Researcher: The target is a nitrogen regulatory protein of the P-II family from Pseudomonadota: MNAIAQRLLTIVCESVLEPFLEEELPKLGVHGYTITDARGLGSHGRRSGAWRKEGNIRVEILCDEALAEVIVTHLRAEYERDYGLLIFSAPVQVHSA

The starting minibinder, our first baseline, has 80 residues: MSERYRRILRRARLIKDPEARGFVHWALRAAVMGAAENPDLTAEELSFNFDVDESEYIRVRLTKLEDGRYRAEIEVVEKQ

The predicted pose of the binder on its target:
Amino acid sequence: MNAIAQRLLTIVCESVLEPFLEEELPKLGVHGYTITDARGLGSHGRRSGAWRKEGNIRVEILCDEALAEVIVTHLRAEYERDYGLLIFSAPVQVHSA
Amino acid sequence: MSERYRRILRRARLIKDPEARGFVHWALRAAVMGAAENPDLTAEELSFNFDVDESEYIRVRLTKLEDGRYRAEIEVVEKQ
Repeated sequence: MNAIAQRLLTIVCESVLEPFLEEELPKLGVHGYTITDARGLGSHGRRSGAWRKEGNIRVEILCDEALAEVIVTHLRAEYERDYGLLIFSAPVQVHSA
Repeated sequence: MSERYRRILRRARLIKDPEARGFVHWALRAAVMGAAENPDLTAEELSFNFDVDESEYIRVRLTKLEDGRYRAEIEVVEKQ
């Protein structure tokens, strides 16, 4: 099986966005993605009596260039102004089905 | 996901205290997901109000479940 060229789109954002992304990504045509918890120095509420930390998530999506552009455009329009959002992508070879 | 939760997401940005904003973010996620852990809390029931602006506040009500997680009810409330 020859490898299939795609892009790995990575989104790092505040955890509060997770359920909204889970609703929105399928509507944009995304059929698979992975979400992992992420730690780092971010715009978290630092220390509170009720809270220790608000986390970040890392979302990874394998997609072609056209879909990647749709996702990036949507996320920037909806979230970039109000929330921490880091989006980047790289070409990858997909070796599995 | 109801439009009510999206409205809360947008309103939570207006909370200036970062600790209060972080709490509201956690509560919103807990409400959407059904329940969430919070090891910093011990009470069986909790209620909080967070000013957004002169006309609205966000109300958070937490109920501790038998498994120790909290169910959250969260809403935007108009001031009288």

Which site are we discussing?

Modeller: It includes the target's Glu14, a helical stretch from Ser15 to Glu24, the loop from Arg46 to Glu54, and Tyr79, Asp82 and Tyr83. All structures and all gains, losses and ties here are computed, not measured. Residues are the binder's unless assigned to the target.

Researcher: Should Y5R with D40N go into affinity maturation?

Modeller: No, predicted binding drops. These swaps add a positive charge to helix 1 and remove a negative one from a loop. Neither baseline nor mutant docks convincingly, so contacts offer no explanation.

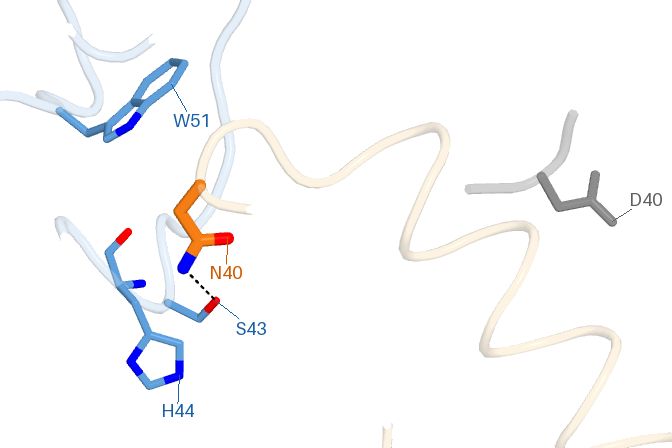
D40N near target Ser43, His44 and Trp51, old binder overlaid on the new pose, with the old side chain gray, the new orange and target residues blue. Throughout, dashed lines are the polar contacts of just the one model drawn; the text goes by what most predictions agree on, which may be fewer bonds.

Researcher: Where does R21Q with F23M stand against the baseline?

Modeller: Behind it, by prediction. Helix 2 gives up a charge and an aromatic ring, and placement stays uncertain.

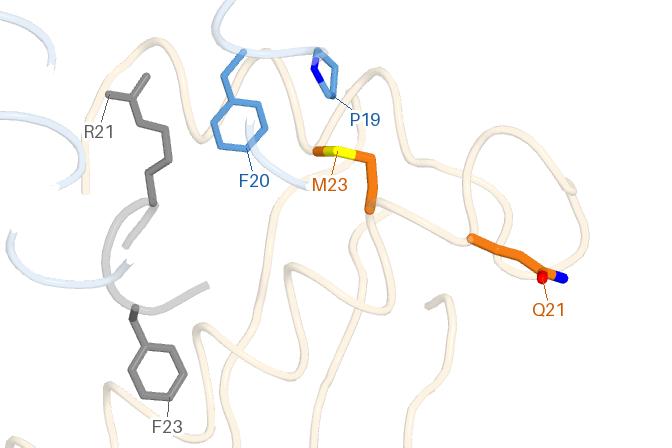
R21Q and F23M near target Pro19 and Phe20, old binder overlaid on the new pose.

Researcher: Does L9F with R29M enhance binding?

Modeller: No, modelled binding diminishes. Helix 1 gets bulkier and helix 2 greasier, with no reliable pose to interpret.

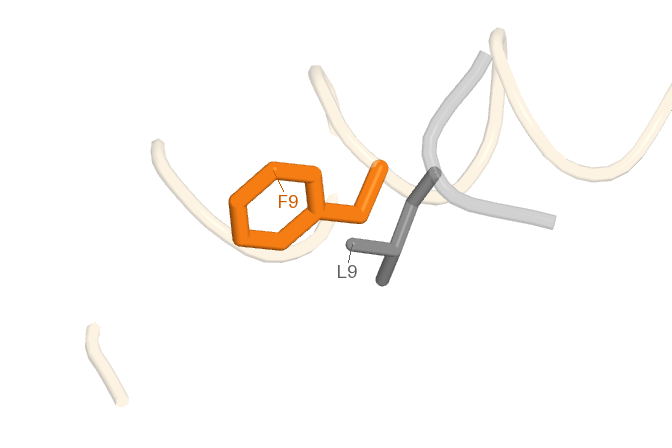
L9F, old binder overlaid on the new pose, with no target residue near enough to draw.

Researcher: How does the binder compare after R6V and L41Y?

Modeller: It is expected to bind worse. Helix 1 loses a charge and a loop gains a ring, but docking remains unresolved. The starting design stays.

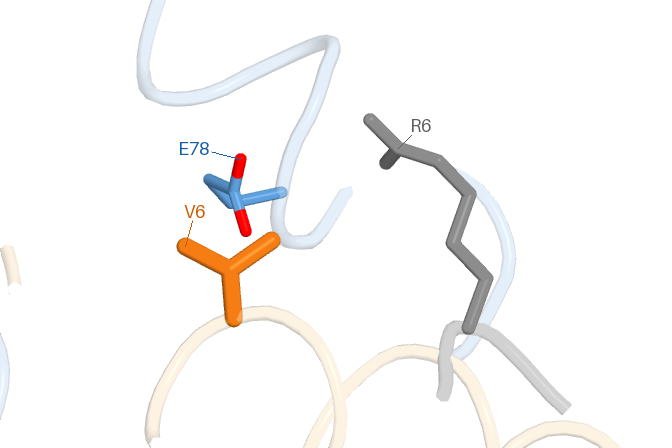
R6V near target Glu78, old binder overlaid on the new pose.

Researcher: Does L14K with H25K weaken the interaction?

Modeller: No, it is predicted to tighten, and this mutant becomes the baseline. A defined pose emerges. Lys25, in helix 2, forms a salt bridge with target Glu14 and lies against target Val16 and Tyr83, suiting lysine's charged tip and hydrocarbon stem. Lys14, in helix 1, makes no lasting contact, so Lys25 seems the likelier cause, though neither swap appears alone.

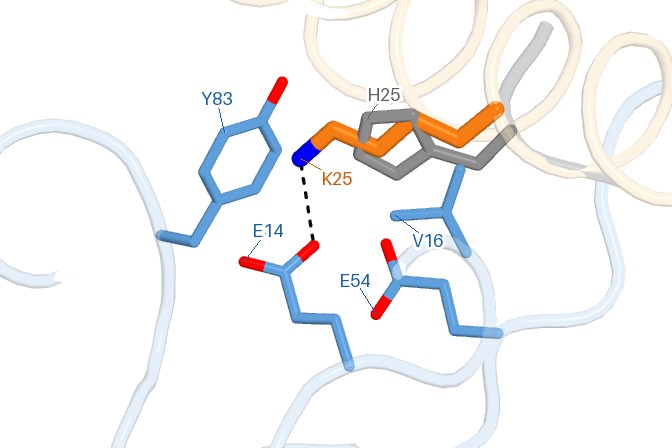
H25K with target Glu14, Val16, Glu54 and Tyr83.

Researcher: Is R6Y with N38D worth including in maturation?

Modeller: It's optional; predicted binding is about unchanged, so the baseline stays. In helix 1, Arg6 rests on target Phe20 and pairs with target Glu23 and Glu24. Tyrosine keeps the packing and hydrogen-bonds to that Glu24, perhaps partly replacing the salt bridges. Asp38, in a loop, only grazes target Trp51.

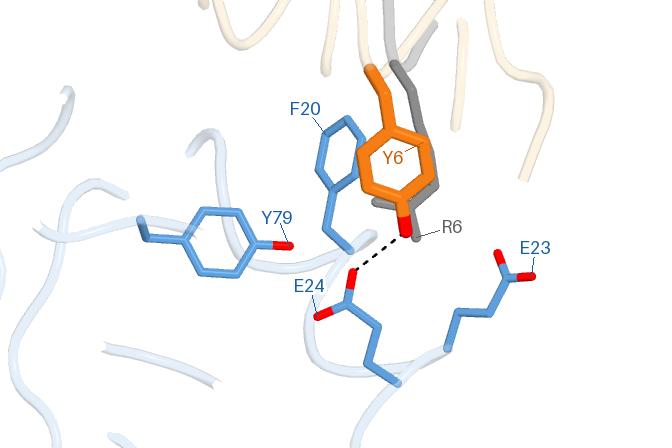
R6Y with target Phe20, Glu23, Glu24 and Tyr79.

Researcher: Where does L9F with K25Y rank?

Modeller: Behind the baseline in predicted binding, with no dependable pose. Leu9 nestles among target Val16, Leu17, Phe20 and Tyr83, where phenylalanine may be too bulky. Tyrosine also cannot supply Lys25's salt bridge. Either swap could be responsible.

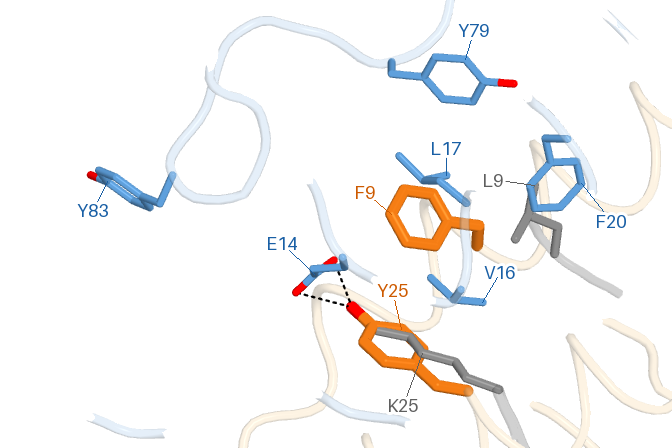
L9F and K25Y with target Glu14, Val16, Leu17, Phe20, Tyr79 and Tyr83.

Researcher: Is binding enhanced by V32A with N38D?

Modeller: Yes, in the model, and both swaps carry forward. Ala32, in helix 2, touches target Pro19 as valine did, while neighbouring Met33 gains contact with target Glu18. Asp38 pairs with target Lys53, where asparagine had no stable partner. The smaller alanine may let the helix settle closer, but the two effects cannot be separated.

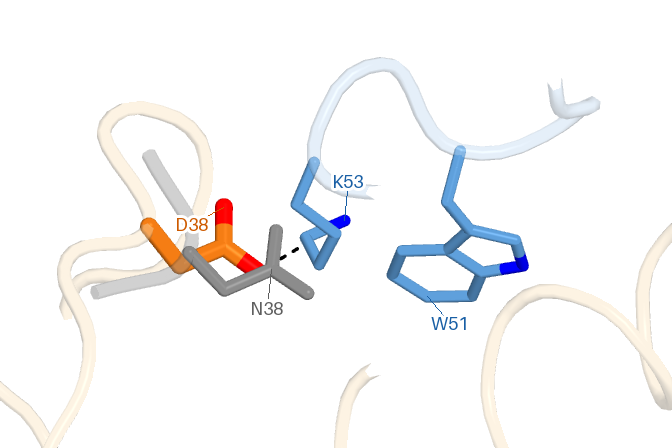
N38D with target Trp51 and Lys53.

Researcher: Following R6Y and E19A, how does the binder compare?

Modeller: Its predicted binding is far worse, and the pose becomes uncertain. Arg6's salt bridges go, yet tyrosine was tolerated there earlier. Glu19, in helix 2, only brushes target Ala50 and Trp51 in the baseline. These contacts don't account for so large a drop.

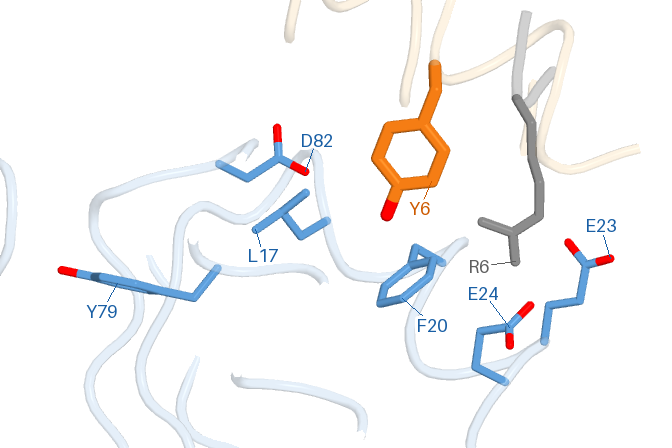
R6Y with target Phe20, Glu23, Glu24 and Tyr79.

Researcher: Does R13P with F23Q weaken the interaction?

Modeller: No, the predicted interaction is far tighter, giving a new baseline. Pro13, in helix 1, keeps arginine's packing on target Asp82 and Tyr83. It gives up a salt bridge to that aspartate, but also removes a positive charge beside target Arg81. Gln23 lies against target Trp51, as phenylalanine did, while its amide adds a hydrogen bond to that residue's backbone, and it reaches target Arg52 too. Asp38 trades its salt bridge for a hydrogen bond to target Arg52's backbone. Reduced repulsion and better loop anchoring may both contribute.

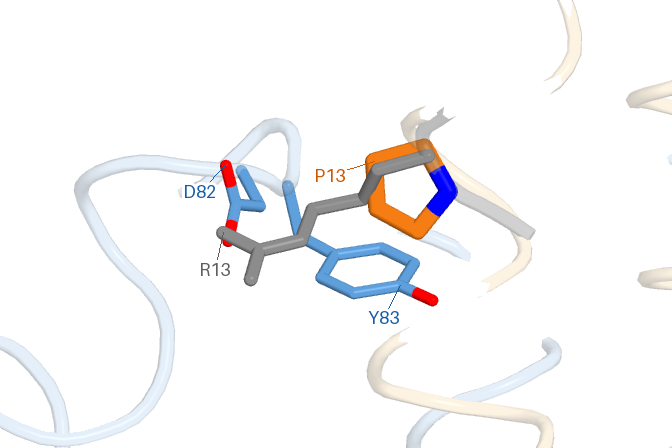
R13P with target Asp82 and Tyr83, old binder overlaid on the new pose.

Researcher: Should maturation include E19R with F50L?

Modeller: That's optional, as computed binding is about the same; the baseline stands. Glu19's salt bridge with target Arg47 disappears, as does the contact between Phe50, in strand 1, and target Trp51. The hydrogen bonds from Gln23 and Asp38 go too. Why this costs so little is unclear, but none of these contacts looks indispensable.

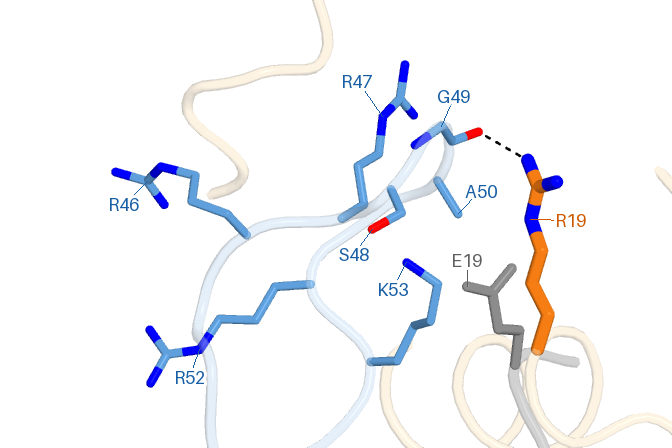
E19R with target Arg46, Arg47, Arg52 and Lys53.

Researcher: How does M1K with L9F stand?

Modeller: Far behind the baseline, by prediction, without a credible pose. The terminal Met1 covers target Pro19 and Phe20, a nonpolar surface that may suit lysine poorly. Phe9 may again crowd the leucine's niche, though it never appears by itself.

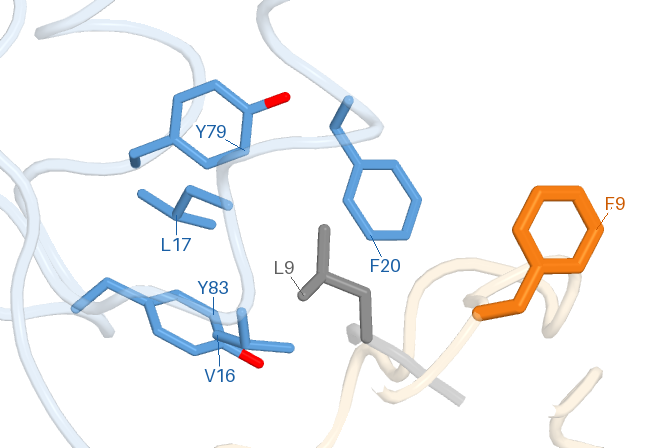
L9F with target Val16, Leu17, Phe20, Tyr79 and Tyr83, mutant overlaid on the earlier pose.

Researcher: Does P13G with Q23F enhance binding?

Modeller: No, predicted binding falls steeply. Gly13 makes a backbone hydrogen bond to target Tyr83 but loses proline's packing and rigidity. Phe23 still touches target Trp51, but its ring cannot replace glutamine's hydrogen bond, and Asp38's goes as well. The previous tie also lacked those two bonds, so lost packing or added flexibility probably contributes.

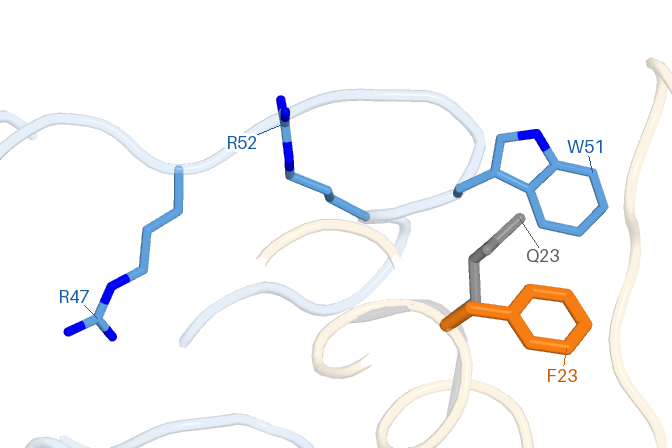
Q23F with target Arg47, Trp51 and Arg52.

Researcher: And how does the binder fare with L9N and D40E?

Modeller: It is expected to bind far worse, and no clear pose survives. Asp40 has only glancing contact with target Arg47, and glutamate preserves its charge. I suspect Asn9, which puts a polar amide where leucine meets the target's hydrophobic patch.

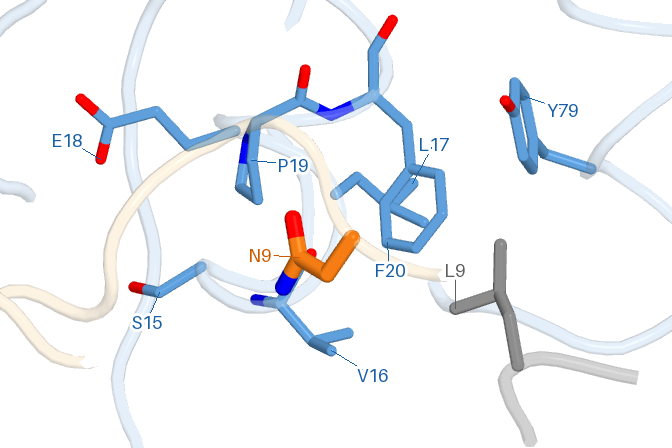
L9N with target Val16, Leu17, Phe20 and Tyr79, mutant overlaid on the earlier pose.

Researcher: Does K25D with A27I weaken the interaction?

Modeller: Yes, greatly, according to the model. Asp25 sets a negative charge beside target Glu14, turning attraction into likely repulsion. Ala27, in helix 2, fits against target Trp51, whereas the larger isoleucine makes no steady contact. The pose shifts, and Gln23 and Trp26 also lose that tryptophan. Both swaps may hurt.

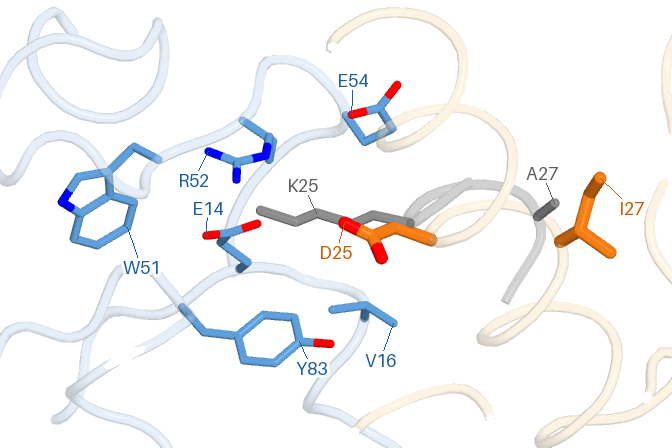
K25D and A27I with target Glu14, Val16, Trp51 and Tyr83.

Researcher: Should E19V with L28V enter maturation?

Modeller: No, predicted binding declines. Val19 loses the salt bridge to target Arg47, and Gln23's hydrogen bond goes, but both losses were tolerated before. That points to Val28 in helix 2: shorter than leucine, it scarcely reaches target Val16 and Phe20.

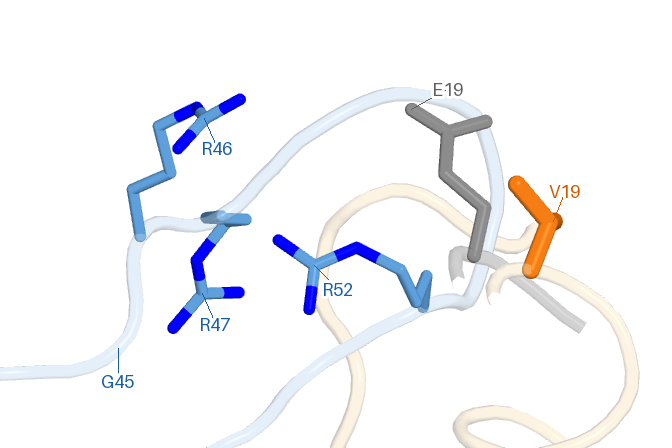
E19V with target Gly45, Arg46, Arg47 and Arg52.

Researcher: Which design is best overall?

Modeller: The one carrying R13P, L14K, F23Q, H25K, V32A and N38D. It is predicted to bind far better than the start, with a confidently modelled interface: MSERYRRILRRAPKIKDPEARGQVKWALRAAAMGAAEDPDLTAEELSFNFDVDESEYIRVRLTKLEDGRYRAEIEVVEKQ

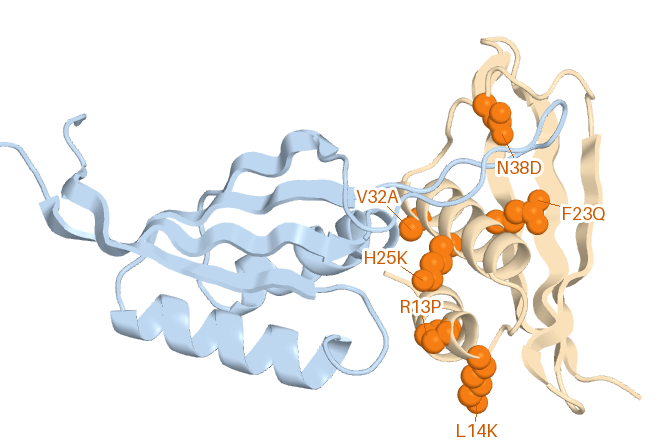
The final complex, target pale blue and binder pale orange, with side chains changed from the start as orange spheres.

Researcher: What does this target want from a binder?

Modeller: The predictions favor two well-packed regions. Around target Val16, Leu17, Pro19, Phe20 and Tyr83, they favor leucines at binder positions 9 and 28, flanked by Met1, Tyr5, Pro13, Ala32 and Met33. Lys25, Arg29 and Arg6 meet the target's surrounding glutamates, although tyrosine can serve at 6.

Around target Trp51, they favor a hydrophobic cradle including Trp26, a small Ala27, Leu41, Phe48, Val60 and Leu62, with polar Gln23 and Asp38 reaching the target loop's backbone. Glu19 and Phe50 seem more negotiable.

Because the swaps come in pairs, single-position lessons remain inferences. The predictions argue against aromatic or polar residues at 9, glycine at 13, losing the positive charge at 25, extra bulk at 27 and a shorter side chain at 28.